Single-residue changes in a minibinder against the ribonuclease P protein component

The target was the protein component of ribonuclease P, the enzyme that trims the 5′ ends of precursor tRNAs, from a bacterium of the Terrabacteria group.

Target sequence: MLPAQVRPLSSAAAFRLAYREGRRLTGDVAVLYARPNGLPVTRFGISVRRSAGGAVRRNRVRRRVREAIRLEQDRVAGGFDVVLVPRLPAADARFTALREAVRDLLMQAGVVRGAGEGF

Starting design: MSREEVAEKLAEKVAELFNKALEDDGAENGSGFLSLEEARAMSLEELLALGEVVESLLEMEAEEGDEGAEEDAEELRRYVEEARRALQ

The starting design was a largely helical minibinder of 88 residues, and how it sat on the target could not be predicted with confidence. Every structure described here, and every gain, loss or lack of change in binding, was estimated by computation and not measured. Each mutant was made from the template, meaning the best design up to that point, and compared with it.

1. F33Y, in a binder loop, left predicted affinity about the same. Tyrosine added a hydroxyl to the ring, but neither version could be placed reliably on the target, so there were no contacts to compare. The starting design remained the template.

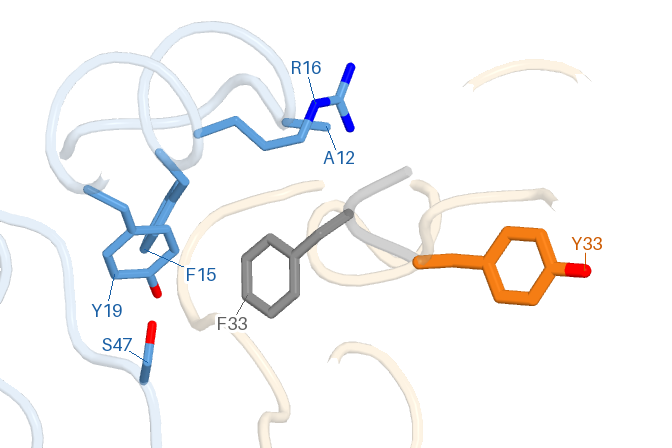
F33Y, with the old side chain in gray, the new one in orange, and target residues including Phe15, Arg16 and Tyr19 in blue. Throughout, dashed lines are the polar contacts of just the one model drawn; a bond that most other predictions lack is treated as absent in the text.

2. E64D, in the binder's third helix, was predicted to improve binding. The binder now took a defined position, with its Asp64 forming a salt bridge to target Arg87 and resting against target Leu88. Aspartate has the charge of glutamate on a side chain one carbon shorter, which suggested that a shorter reach suited this target loop. The mutant became the template.

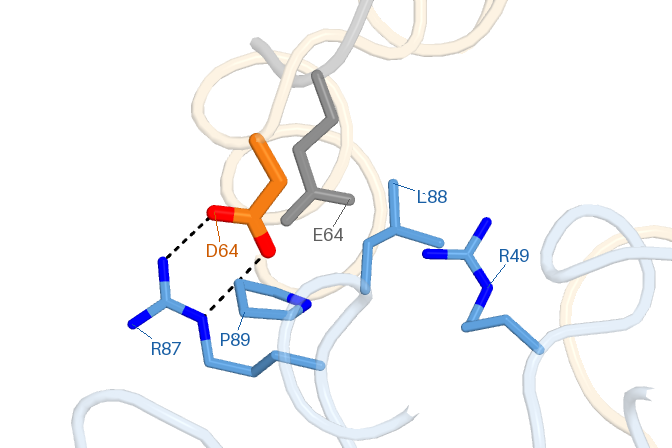
E64D beside target Arg49, Arg87, Leu88 and Pro89.

3. F33D made little difference to the modelled interaction. Binder Asp33 kept the backbone hydrogen bond that Phe33 had made to target Arg16 and added a salt bridge to target Arg50. The backbone of binder Gly32 also gained a bond to that same Arg16. The new polar contacts may only have repaid the cost of displacing water, and Phe33 stayed.

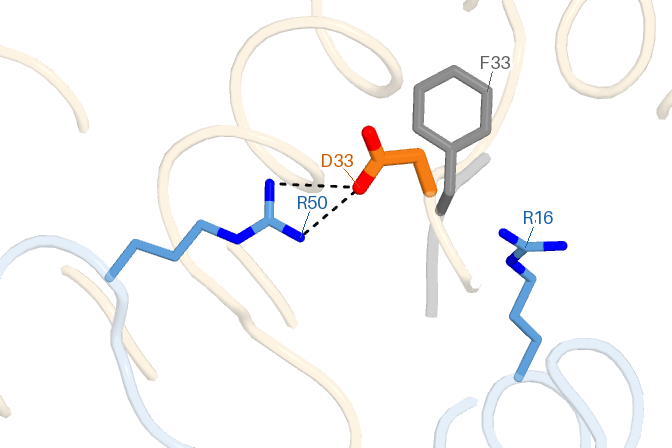
F33D with target Arg16 and Arg50.

4. D24K, in the binder's short strand, sharply decreased predicted affinity. Asp24 had lain against target Phe15 and Tyr19 and made hydrogen bonds to target Tyr19 and Ser47. With lysine, the binder lost its defined position. A longer, positive side chain that cannot accept hydrogen bonds was probably a poor match for these hydroxyls and the arginine-rich surface around them.

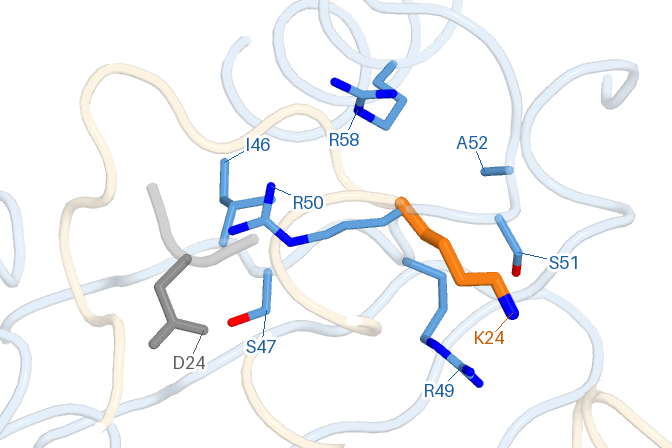
D24K laid onto the template's pose, near target Ile46, Ser47, Arg49 and Arg50.

5. K20Q, in the binder's first helix, was predicted to be harmless but brought no gain. Lysine and glutamine both just grazed target Arg50. The backbones of binder Asn19, Ala21 and Leu22 lost their hydrogen bonds to that arginine, apparently at little net cost. The template was unchanged.

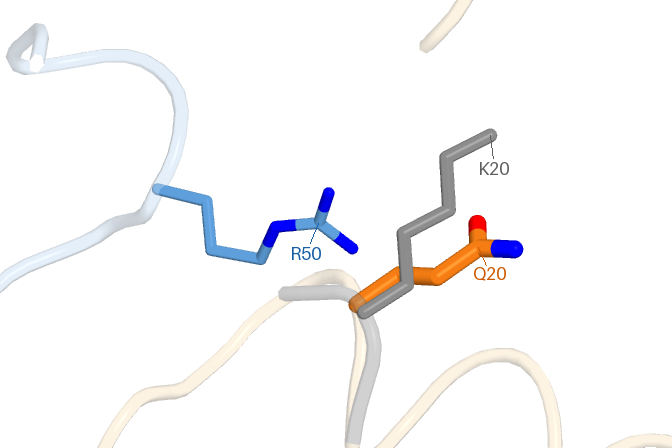
K20Q next to target Arg50.

6. S56G, in the third helix, gave about as good a predicted binder as the template. Ser56 had only brushed target Arg24, whereas Gly56 made a backbone hydrogen bond to it. Elsewhere, binder Asp25 lost its packing against target Arg62. These shifts may have offset each other, and the serine was retained.

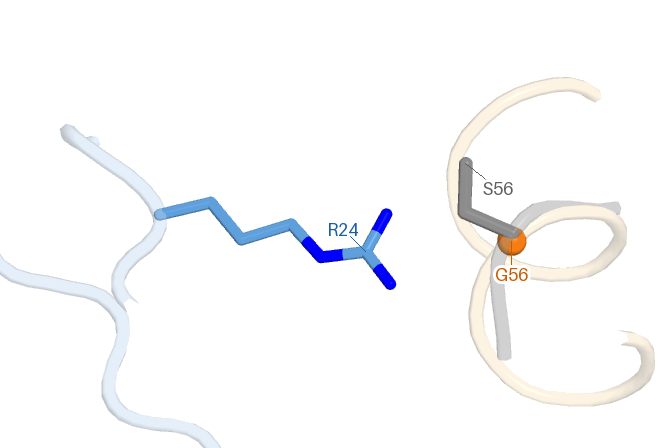
S56G next to target Arg24.

7. A49W, also in the third helix, was predicted to impair binding. The methyl group of Ala49 had sat against target Arg20, and the tryptophan mutant had no reliable placement. Tryptophan can stack well on arginine, but there was probably too little room here for its ring system.

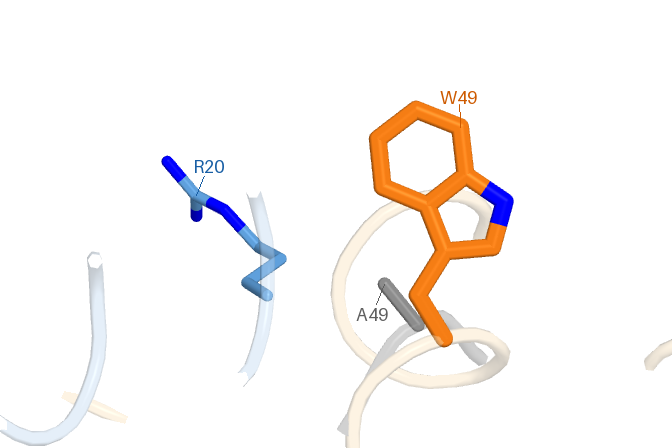
A49W with target Arg20.

8. F33L had a neutral effect on predicted binding and was not carried forward. Like phenylalanine, leucine bonded to target Arg16 through its backbone. A main-chain contact can be made with many side chains, which could explain why aspartate and leucine were both tolerated in this loop.

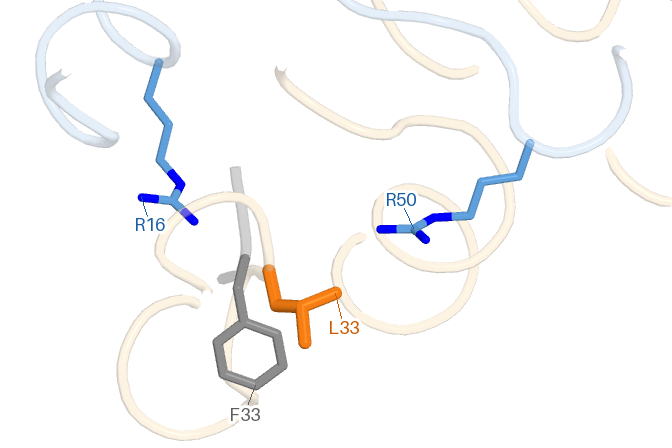
F33L near target Arg16 and Arg50.

9. With D64I, the modelled interaction got weaker. Binder Asp64 had paired with target Arg87 and touched target Leu88, while the isoleucine mutant did not settle into a dependable pose. Isoleucine might suit a neighbouring leucine, but it cannot form a salt bridge, so the negative charge appeared to matter. Asp64 stayed.

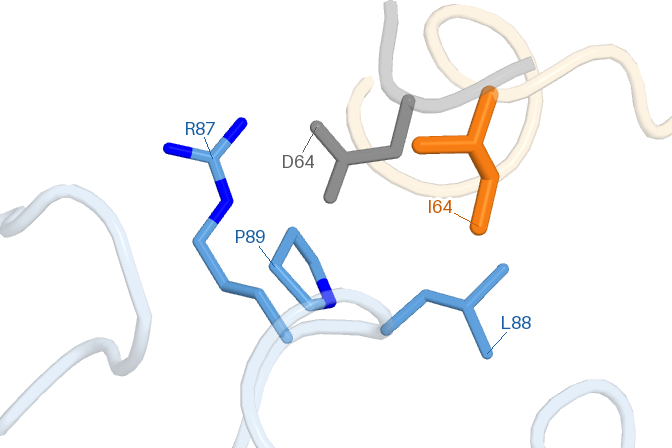
D64I beside target Arg87, Leu88 and Pro89.

10. L34M, in a binder loop, neither raised nor lowered predicted affinity appreciably. Methionine leaned on target Arg16 as leucine had, consistent with their similar size and nonpolar character. Binder Asp64 gained a hydrogen bond to the backbone of target Leu88, but the mutant did not replace the template.

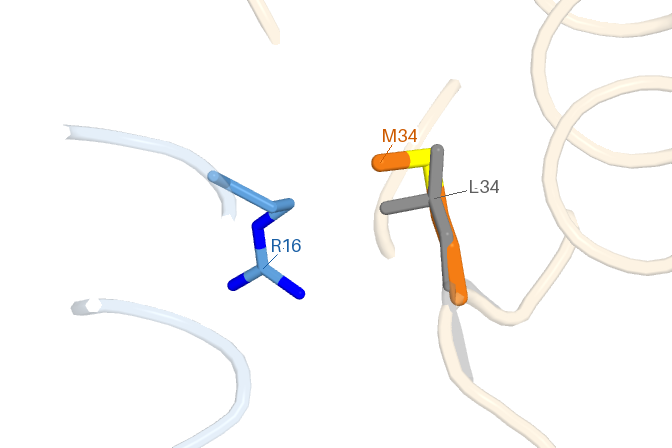
L34M with target Arg16.

11. L57Q, in the third helix, was predicted to be neutral. Leu57 had made only glancing contact with target Tyr33 and Val85, and Gln57 was similarly loose against target Arg24, Val31 and Val85. Perhaps there was little nonpolar contact to lose. The backbone of binder Glu23 gained a bond to target Ser47, while binder Ala21 and Leu22 lost theirs to target Arg50, and binder Glu46 lost its packing with target Arg20. Leu57 was kept.

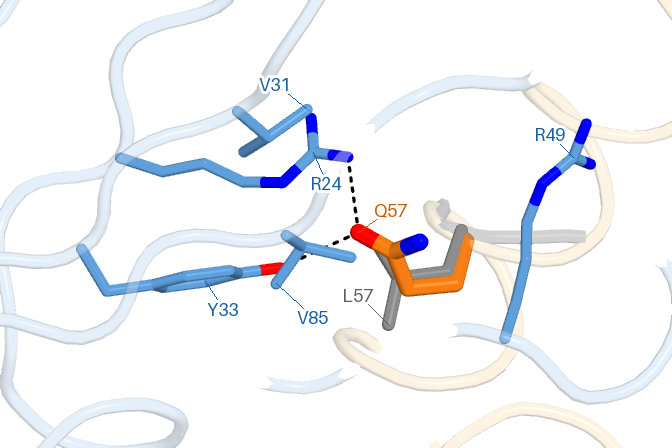
L57Q among target Arg24, Val31, Tyr33 and Val85.

12. D25M, just after the binder's strand, produced a much poorer predicted binder. Asp25 had rested on target Ile46, shared a backbone-to-backbone hydrogen bond with it, and formed salt bridges to target Arg62 and Arg66. The mutant could no longer be positioned with confidence. Methionine has the same backbone groups but no charge, so losing the salt bridges was a likely cause.

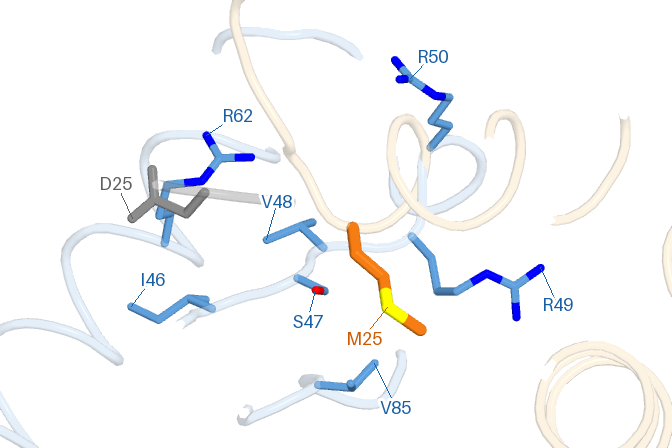
D25M laid onto the template's pose, near target Ile46, Ser47, Val48 and Arg62.

13. F18Y, in the first helix, increased predicted affinity. Tyr18 lay against target Arg16 and Tyr19 just as Phe18 had, and binder Glu46 lost its packing with target Arg20. The added hydroxyl made the ring more polar, but the contacts did not explain the gain. This mutant, carrying F18Y + E64D, became the template.

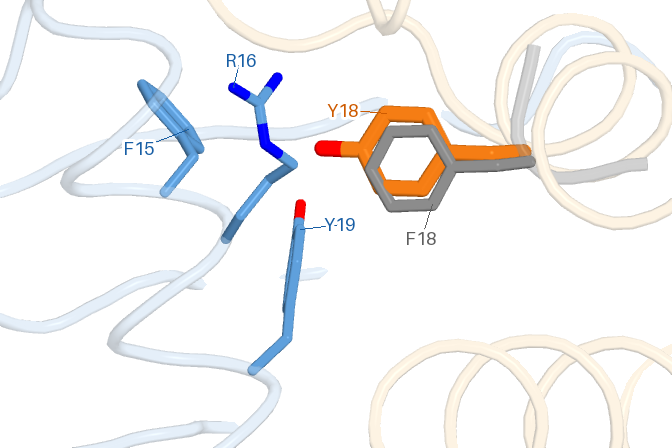
F18Y with target Phe15, Arg16 and Tyr19.

14. D64E, which restored the starting residue, was predicted to be very harmful. Asp64 had still met target Arg87 and Leu88, and with glutamate the binder's placement became uncertain again. Together with the isoleucine mutant, this implied that the position needed both a negative charge and a short side chain.

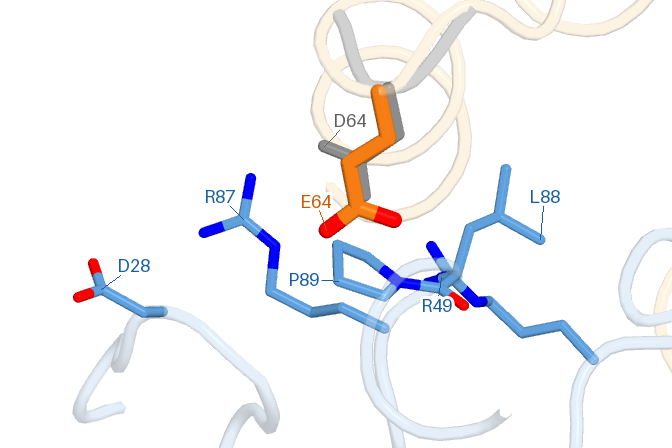
D64E laid onto the template's pose, near target Arg49, Arg87, Leu88 and Pro89.

15. V53L, in the third helix, greatly weakened the modelled interaction. Val53 had nestled against target Tyr19 and Tyr33, and no trustworthy pose emerged with leucine. Leucine is a carbon larger and branches farther from the backbone, so it may not have fitted the space beside these rings.

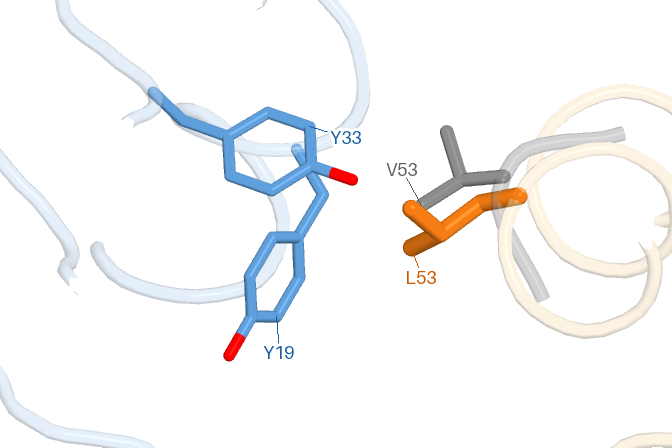
V53L beside target Tyr19 and Tyr33.

16. E61F, farther along the same helix, brought a large increase in predicted affinity. Glu61 had lain along target Arg49, forming a salt bridge with it and a hydrogen bond with target Ser51. Phe61 gave up those polar bonds and pressed against target Arg49 and Leu88. An aromatic ring can cover both the flat face of an arginine and a nonpolar leucine, which plausibly outweighed the lost bonds. Elsewhere, binder Glu23 gained a salt bridge to target Arg50, and binder Glu46 and Asp64 gained packing against target Arg20 and Arg87, respectively. The template now carried F18Y + E61F + E64D.

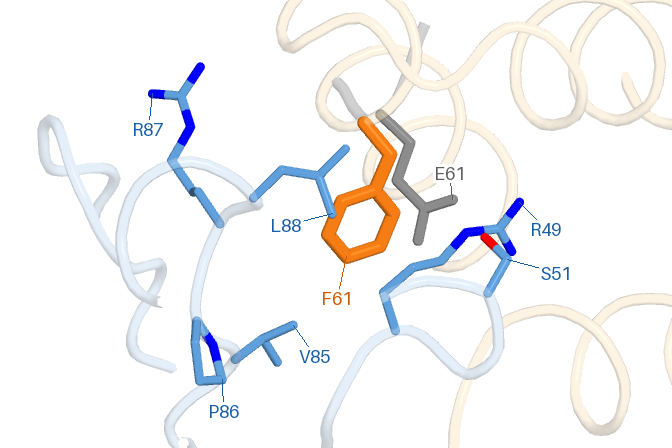
E61F among target Arg49, Ser51, Arg87 and Leu88.

17. F33L, repeated on this newer template, left predicted binding essentially unchanged. The backbone hydrogen bond to target Arg16 persisted. Binder Glu23 lost its salt bridge to target Arg50, which suggested that this bridge had not been the main source of the preceding gain. Phe33 was retained.

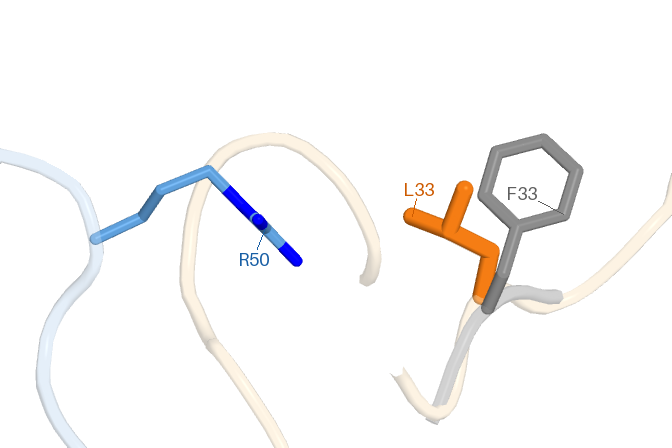
F33L near target Arg50.

18. V53I decreased predicted affinity. Ile53 kept valine's contact with target Tyr19 but met target Arg20 in place of Tyr33. Binder Leu50 lost its packing with target Tyr19 and Arg20, as did binder Glu46 with that arginine. The extra carbon seemed to disturb the seating of the helix, in keeping with the leucine result, and Val53 stayed.

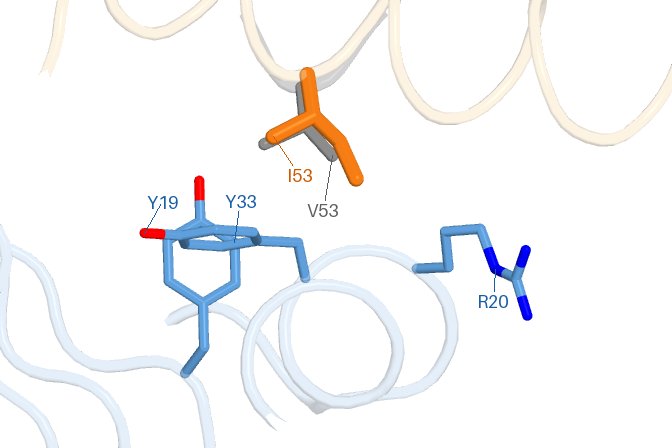
V53I with target Tyr19, Arg20 and Tyr33.

The best design overall was mutant 16, carrying F18Y + E61F + E64D. It was a far better predicted binder than the starting design, and its interface was modelled with confidence.

Final design: MSREEVAEKLAEKVAELYNKALEDDGAENGSGFLSLEEARAMSLEELLALGEVVESLLEMFAEDGDEGAEEDAEELRRYVEEARRALQ

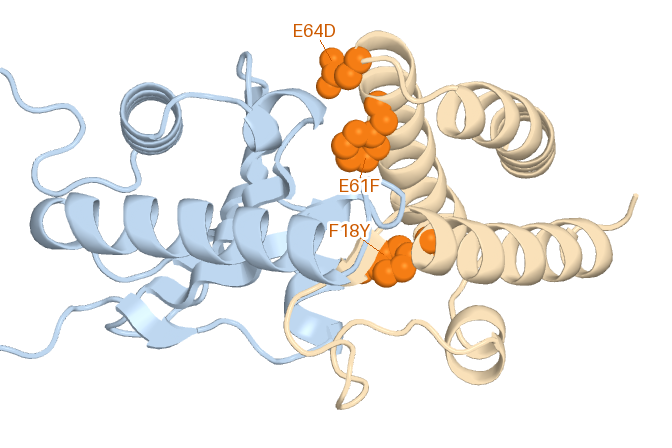
The whole final complex, with the target in pale blue, the binder in pale orange, and the side chains from F18Y + E61F + E64D as orange spheres.

Against this arginine-rich target, the predictions favored well-placed acids combined with closely fitted nonpolar side chains. One anchor was the binder's acidic stretch from Glu23 to Asp25, whose backbone paired with the target strand at Ile46 and Val48. Binder Glu23 formed salt bridges to target Arg50, Arg58 and Arg62, although it was never varied. Binder Asp24 bonded to target Tyr19 and Ser47, and binder Asp25 paired with target Arg62 and Arg66.

The other anchor was the binder's third helix. There the predictions favored a small alanine at position 49 against target Arg20, a compact valine at 53 against target Tyr19 and Tyr33, an aromatic ring at 61 against target Arg49 and Leu88, and the shorter acid, aspartate, at 64 beside target Arg87. In the first helix, tyrosine was preferred to phenylalanine at 18. Binder positions 20, 33, 34, 56 and 57 tolerated the changes tried, without predicted benefit.

The predictions argued against replacing the binder's aspartates at 24, 25 or 64, and against adding bulk at 49 or 53. At 53 and 64, even one extra carbon was enough to lower predicted affinity.